The target is a catechol 2,3-dioxygenase-like lactoylglutathione lyase family enzyme, or possibly one domain of it: MSTPQEDQGGATEVVKEPTTLLKLEVVVIPVADVDRALRFYQGLGWRLDADYEAGPKFRIVQLTPPGSACSIHLGRGLTPAAPGTAQGTYLVVSNIDQARADLISRGVEVSEVYHNVYDTGDQERVDGPAPDRRSYASFASFTDPDGNGWLLQEVKERQPGR

The starting design is a 78-residue minibinder: QSPVELMLRIASVAIRAIAAREDDYEDEEDDEVLEKLIESLEKAIERHPDDAEGLRRMLQEVKDLLEYRRRMRRLRRQ

Co-folded model of the target and the binder:
């Protein structure tokens, strides 16, 4: 079946423009004490990419979680956001029990693993990993020394689109 | 991430942050940041001559911002 001039058929098909690619490459994590935060994130095994200081008003530290294409920036002069206000950032892990144990072994206070149920019409947090261990269903959390929050989510098998 | 890419990122973040401060040309500590960046960029150019085109462009941008700030401070004191 052919399409009309502009949209379909015969002499012409409409070709949608490709989506402009956007990469989430750096996130600023607001901290009060850059050295304390650097010790925390480096202690998690995150790669230190840069630590550059230019006078008392400017410092930038770049760290990259293992396996991530996205990095974080800590520092002075980088953001007007108050220290400790970053929340809702996920770190995907392939085995949440192992990831939790590793963080604990490095001195991090990590929540118990939990999952959510929805069979009552509301979200209810339930202790323990999802019984079937399906991807996307099991969580744990921790904070850095300034109170910035991190969520772990278990993904064993990735759905299409990543 | 290469040392050249990291230096370019650092410099671009710093000059945007300083330039975004509304009309605060009197802050000499910001000039010190720009002066340190100039030194760092010059050193990076020497260490990475085959990858220095972007570093030289950034160096000129930092120098231009510093000169602009110095000119504005001079005019404001008249």
């Amino acid at each position: 079946m052919s399409t009309p001039q502009e949209d379909q058929g015969g002499a012409t098909e409409v070709v949608k423009e490709p989506t402009t690619l956007l990469k989430l490459e750096v996130v600023v994590i607001p901290v009060a004490d850059v050295d304390r935060a650097l010790r925390f994130y480096q202690g998690l095994g995150w790669r230190l990419d840069a630590d550059y200081e230019a006078g008392p008003k400017f410092r930038i530290v770049q760290l990259t979680p293992p396996g991530s294409a996205c990095s974080i920036h800590l520092g002075r002069g980088l953001t007007p956001a108050a220290p400790g206000t970053a929340q809702g950032t996920y770190l995907v892990v392939s085995n949440i029990d192992q990831a939790r144990a590793d963080l604990i072994s490095r001195g991090v206070e990590v929540s118990e693993v939990y999952h959510n149920v929805y069979d009552t019409g509301d979200q209810e947090r339930v202790d323990g990993p999802a019984p079937d261990r399906r991807s996307y269903a099991s969580f744990a959390s921790f904070t850095d020394p300034d109170g910035n929050g991190w969520l772990l989510q278990e993904v064993k098998e990735r759905q299409p689109g990543r | 991430q290469s040392p050249v890419e990291l230096m370019l990122r650092i410099a671009s973040v710093a000059i945007r942050a300083i330039a975004a401060r509304e009309d605060d040309y009197e802050d000499e500590e910001d000039d010190e940041v720009l002066e340190k960046l100039i030194e760092s960029l010059e050193k990076a150019i020497e260490r990475h001559p085959d990858d220095a085109e972007g570093l030289r462009r950034m160096l000129q941008e930092v120098k231009d911002l510093l000169e602009y700030r110095r000119r504005m401070r001079r005019l404001r004191r008249q």

The binder's first two helices face target strands carrying Tyr52, Phe58, Ile60 and His73, bordered by loops carrying Glu25 and Lys57. All structures and outcomes here are computed, not measured. Each step swaps binder residues in the running best, initially the starting design, and is judged against it.

## Step 1: Position 6

Q: Would Leu6Asn be a step backward for this binder?

A: Yes, predicted binding worsens. Leu6, in helix 1, packs against target Asp49 and Ala50. Asparagine trades that packing for a hydrogen bond to the Asp49 backbone, which apparently does not repay the lost nonpolar contact.

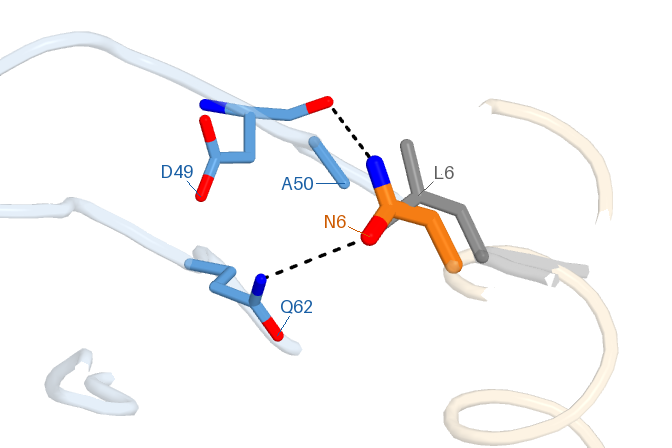
Leu6Asn near target Asp49, Ala50 and Gln62, with the old side chain gray, the new one orange and target residues blue. These views use one predicted model apiece and draw its polar contacts as dashes; the text goes by what most predictions agree on, which may be fewer bonds.

## Step 2: Position 6 again

Q: Would Leu6Glu be considered an affinity-maturing change?

A: No, it erodes predicted affinity. Glutamate still touches target Ala50 but loses Asp49, whose negative charge may repel it. Both polar replacements suggest a preference for a hydrophobic side chain.

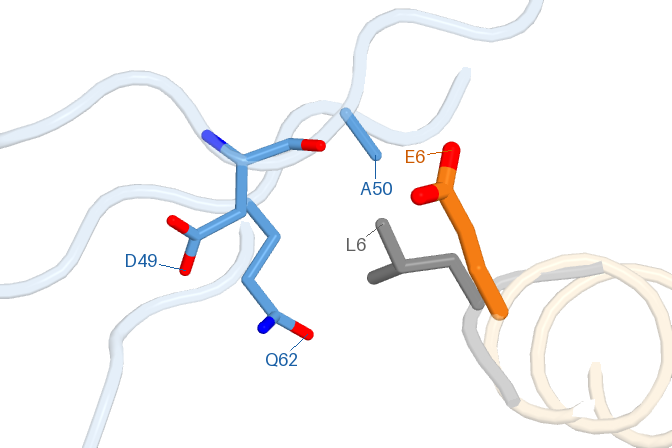
Leu6Glu near target Asp49, Ala50 and Gln62.

## Step 3: Position 14

Q: Does Ala14Gly favour binding or disfavour it?

A: Neither, the prediction suggests. Ala14 in helix 1 rests on target Phe58, while glycine hardly reaches it, so the methyl group seems to add little. Alanine stays.

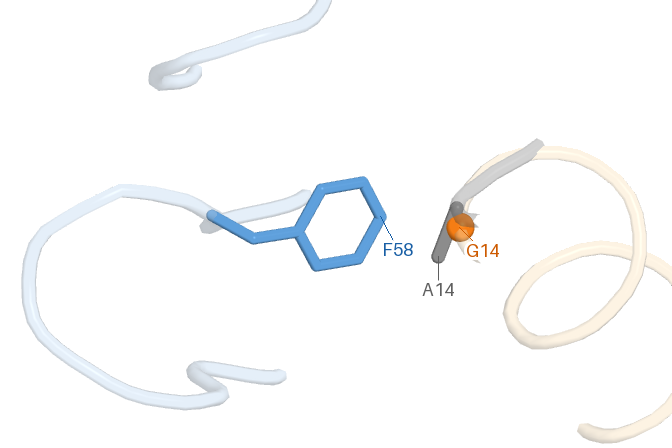
Ala14Gly beside target Phe58.

## Step 4: Positions 9, 10 and 36

Q: Would Arg9Lys, Ile10Val and Lys36Met set this binder back?

A: Yes, modelled binding weakens. In helix 1, Lys9 keeps arginine's salt bridge to target Glu25 and its packing on His73, but loses Val26 and the hydrogen bond to Gln62. The smaller Val10 still meets target Tyr52 and Ile60, and Met36 in helix 2 still meets Ala54. Losing arginine's broad tip is a plausible cause, though no swap is isolated.

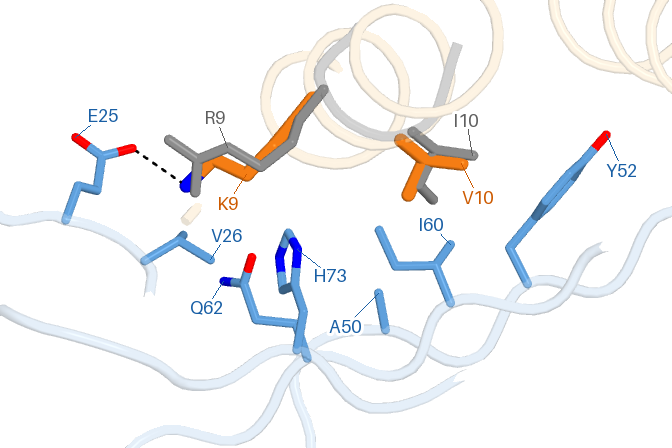
Arg9Lys and Ile10Val among target Glu25, Val26, Tyr52, Ile60, Gln62 and His73.

## Step 5: Positions 27, 29 and 36

Q: Would Asp27Glu, Glu29Lys and Lys36Ser mature affinity?

A: No, computed affinity falls. Asp27, in the loop before helix 2, forms a salt bridge with target Lys57, whereas Glu27 holds no lasting contact. Lys29 still lies against Lys57, now pairing like charges. Ser36 keeps target Ala54 and makes a backbone hydrogen bond to Tyr52. Poorer charge matching around Lys57 may explain the decline.

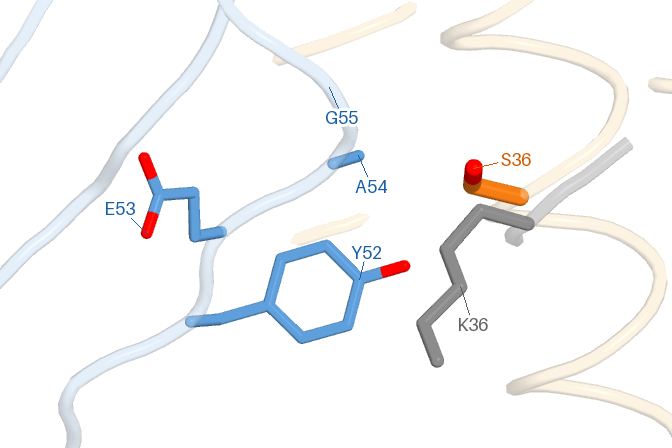
Lys36Ser beside target Tyr52, Glu53, Ala54 and Gly55.

## Step 6: Position 40

Q: Does Ser40Asn help binding or hinder it?

A: It is predicted to hinder it. Both residues, in helix 2, hydrogen-bond to target Tyr52 and pack against it. However, binder Met7 loses Tyr52 while binder Leu37 gains a backbone hydrogen bond to it. The larger asparagine may disturb the fit around the ring.

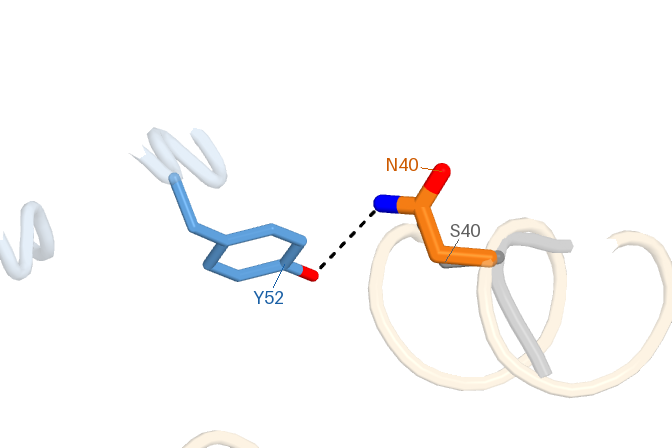
Ser40Asn beside target Tyr52.

## Step 7: Positions 9, 27 and 36

Q: Would Arg9Pro, Asp27Asn and Lys36Glu be a step backward?

A: Yes, predicted binding worsens sharply. The complex cannot be modelled reliably, so the new contacts are unknown. Proline probably strains helix 1, and the charges that paired with target Glu25 and Lys57 are both gone. The blame cannot be apportioned.

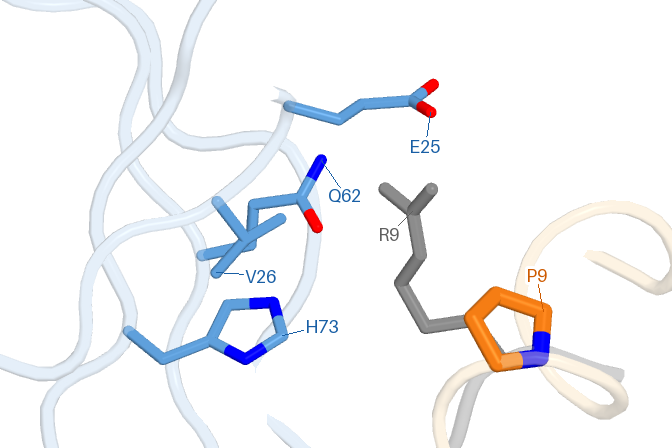
Arg9Pro near target Glu25, Val26, Gln62 and His73.

## Step 8: Position 30

Q: Would Asp30Tyr count as an affinity-maturing change?

A: Yes, it matures predicted affinity. Asp30 in helix 2 forms a salt bridge with target Lys57; tyrosine packs against that lysine instead. Binder Glu29 takes up a salt bridge to Lys57, and binder Arg21 no longer holds a like charge nearby. The ring probably suits lysine's long hydrocarbon stem while neighbouring acids satisfy its charge. This design becomes the running best.

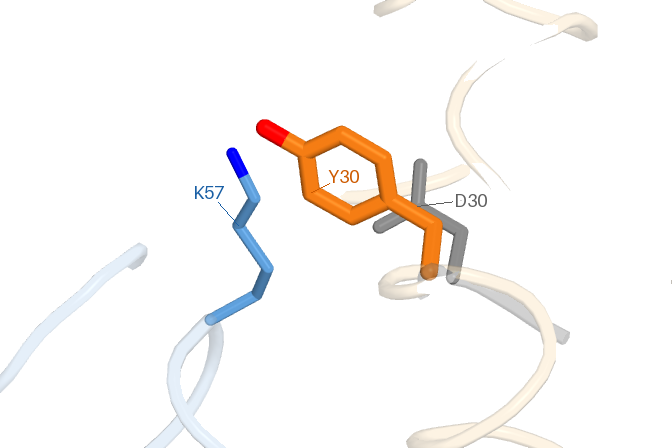
Asp30Tyr beside target Lys57.

## Step 9: Positions 25, 29 and 36

Q: Do Tyr25Phe, Glu29Asp and Lys36Val favour binding or disfavour it?

A: Neither, by the computation. Binder loop position 25 has no stable target contact either way. The shorter Asp29 keeps target Pro56 and Lys57 but loses the salt bridge, and Val36 keeps Ala54 without the backbone hydrogen bond to Tyr52 that Lys36 makes in the running best. Binder Glu32 gains target Gly55, while binder Arg9 lets go of Gln62. These shifts may be minor or may cancel, and none is kept.

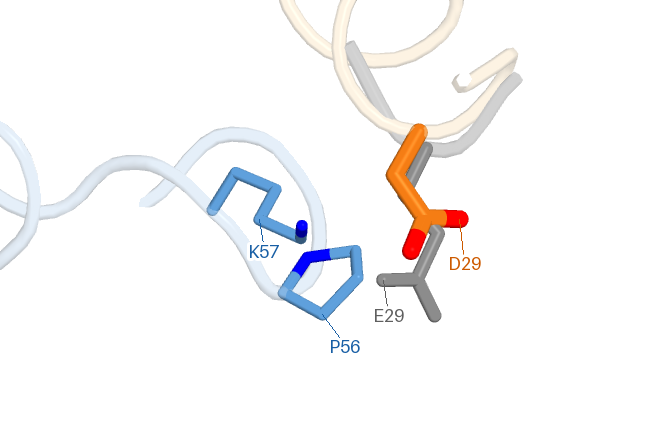
Glu29Asp beside target Pro56 and Lys57.

## Step 10: Positions 17, 36 and 62

Q: Would Ala17Phe, Lys36Val and Val62Ala move this binder backward?

A: No, the prediction is a step forward. Ala17 in helix 1 only grazes target Gly77, whereas phenylalanine packs against Lys57, Phe58 and Gly77. Val36 again keeps target Ala54 without the backbone bond, and binder position 62 in helix 3 holds no target contact. Elsewhere, binder Leu6 and Glu32 gain packing and Leu37 loses it. A ring filling spare space is the likeliest explanation, though it is not tested alone. All three swaps join the running best.

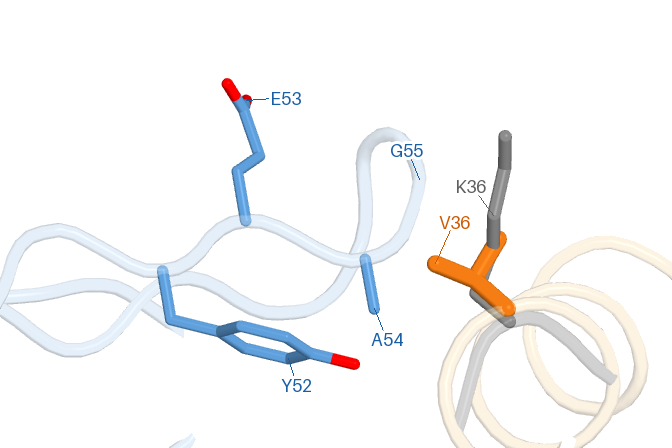
Lys36Val beside target Tyr52, Glu53, Ala54 and Gly55.

## Step 11: Position 32

Q: Would Glu32Val mature affinity?

A: No, predicted affinity stays flat. Glu32 in helix 2 lies against target Gly55, which valine scarcely touches. That contact appears dispensable.

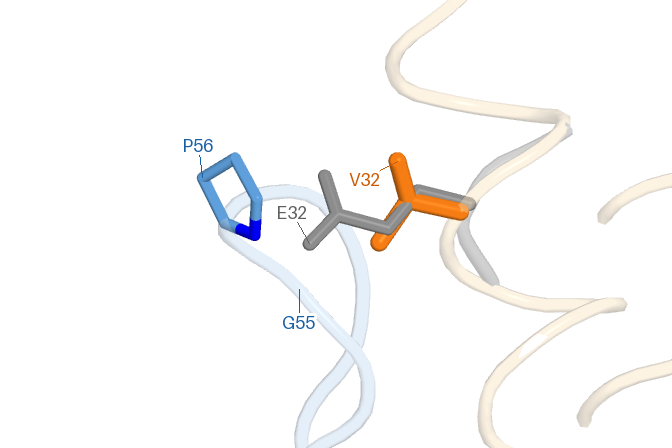
Glu32Val near target Gly55 and Pro56.

## Step 12: Position 33

Q: Does Val33Ile favour binding or disfavour it?

A: The model disfavours it. Isoleucine keeps valine's packing on target Ala54 and Phe58, but binder Glu29 loses Pro56 and binder Glu32 loses Gly55. The extra carbon may nudge helix 2 away, outweighing a contact that binder Leu6 gains with target Asp49.

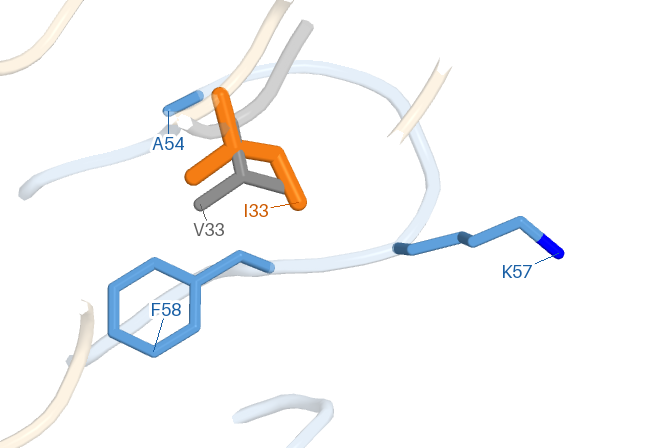
Val33Ile among target Ala54, Lys57 and Phe58.

## Step 13: Position 32 again

Q: Would Glu32Phe be a step backward?

A: No, the prediction is more like standing still. Phenylalanine keeps target Gly55 and adds Ala54, but these small residues probably offer a ring little burial. Glutamate stays.

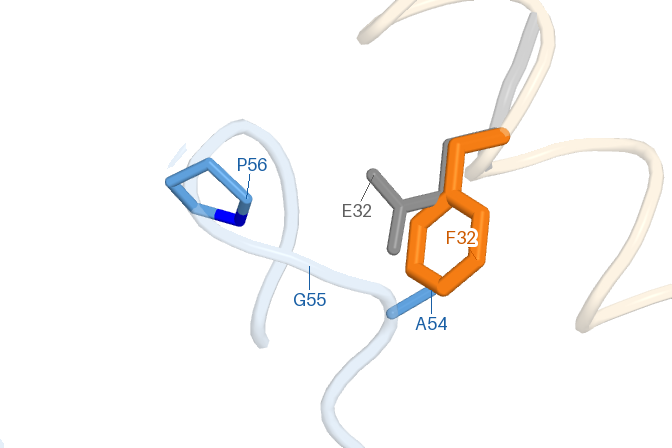
Glu32Phe near target Ala54, Gly55 and Pro56.

## Step 14: Positions 9, 14 and 32

Q: Would Arg9Leu, Ala14Gly and Glu32Asn be considered affinity-maturing?

A: No, they erode modelled affinity. Leu9 keeps target His73 but loses Val26 and the Glu25 salt bridge. Gly14 and Asn32 only brush target Phe58 and Gly55, respectively. Since positions 14 and 32 tolerate single swaps in earlier steps, losing arginine is the likeliest cause.

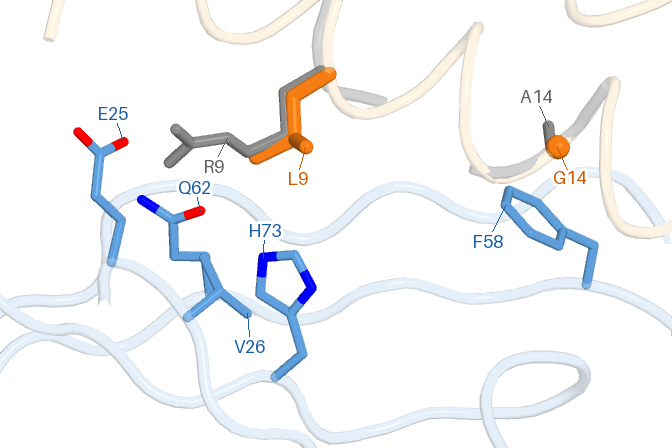
Arg9Leu and Ala14Gly near target Glu25, Val26, Phe58, Gln62 and His73.

## Step 15: Position 76

Q: Does Arg76His help binding or hinder it?

A: Neither, the prediction suggests. This position near the end of helix 3 makes no persistent target contact with either side chain.

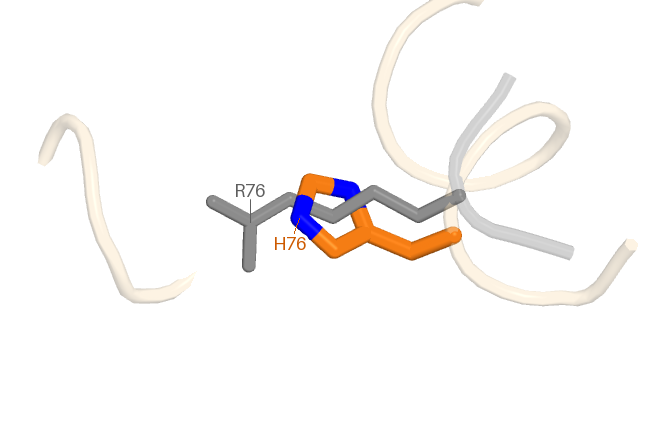
Arg76His, with no target residue close enough to draw.

## Step 16: Position 39

Q: Would Glu39Ala set this binder back?

A: No, computed binding holds about level. Although next to binder Ser40 in helix 2, neither glutamate nor alanine engages the target steadily.

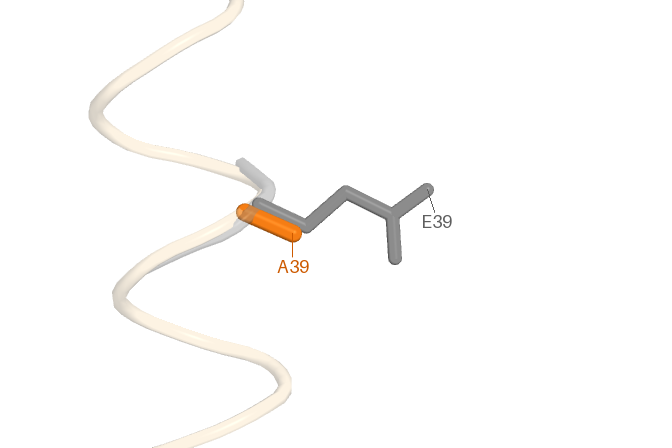
Glu39Ala, with no target residue close enough to draw.

## Step 17: Positions 53, 58 and 76

Q: Would Glu53Ala, Met58Leu and Arg76His mature affinity?

A: No, expected affinity stays flat. All three sit in the binder's helix 3, without lasting target contacts before or after. The running best is unchanged.

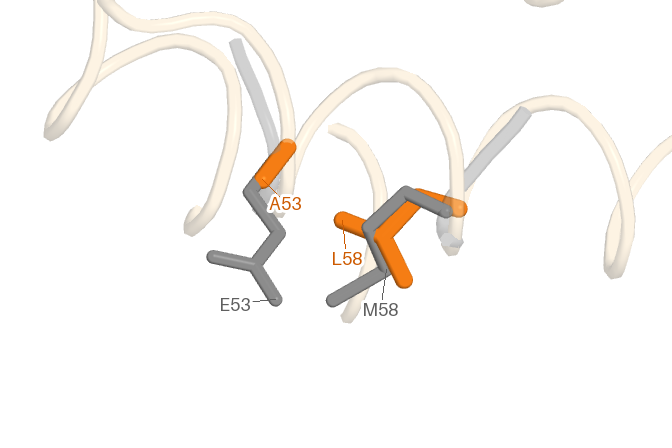
Binder swaps Glu53Ala and Met58Leu, with no target residue close enough to draw.

## Step 18: Position 17

Q: Does Phe17Glu favour binding or disfavour it?

A: The prediction disfavours it. Glutamate gives up the ring's packing on target Lys57, Phe58 and Gly77, touching only Leu78 and forming no salt bridge with Lys57. This supports the inference that the spot suits a large nonpolar group.

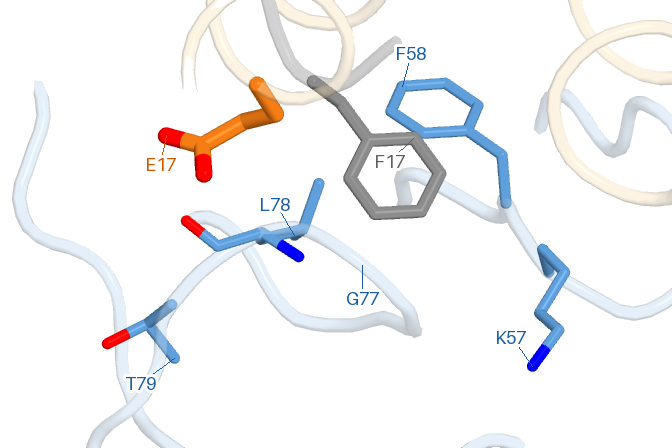
Phe17Glu among target Lys57, Phe58, Gly77 and Leu78.

## What the predictions favour

The overall best comes from step 10 and carries Ala17Phe, Asp30Tyr, Lys36Val and Val62Ala. It is predicted to bind far better than the start, with a confidently modelled interface: QSPVELMLRIASVAIRFIAAREDDYEDEEYDEVLEVLIESLEKAIERHPDDAEGLRRMLQEAKDLLEYRRRMRRLRRQ

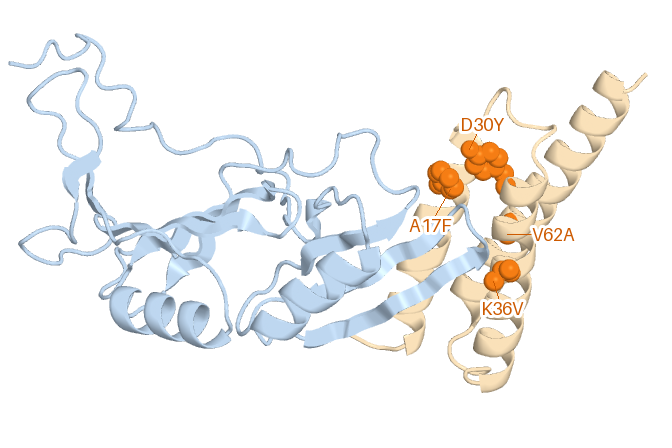
The final complex, with the target pale blue, the binder pale orange and side chains that differ from the start as orange spheres.

The predictions favour a hydrophobic face on helix 1, with binder Leu6 on target Ala50 and binder Met7, Ile10 and Val13 covering target Tyr52, Ile60 and Phe58. Binder Arg9 pairs with target Glu25, and every design replacing it fares worse, though always with other swaps present. Around target Lys57, the preferred arrangement is aromatic rings at binder positions 17 and 30, with acids at 27 and 29. Helix 2 seems to need compact side chains at Val33 and Ser40, facing target Phe58 and Tyr52.

Binder positions 14, 32 and 39 and the helix 3 positions tried appear tolerant. The predictions argue against polar residues at binder position 6, glutamate at 17, extra bulk at 33 or 40 and, less certainly, proline in helix 1 or added positive charge beside target Lys57.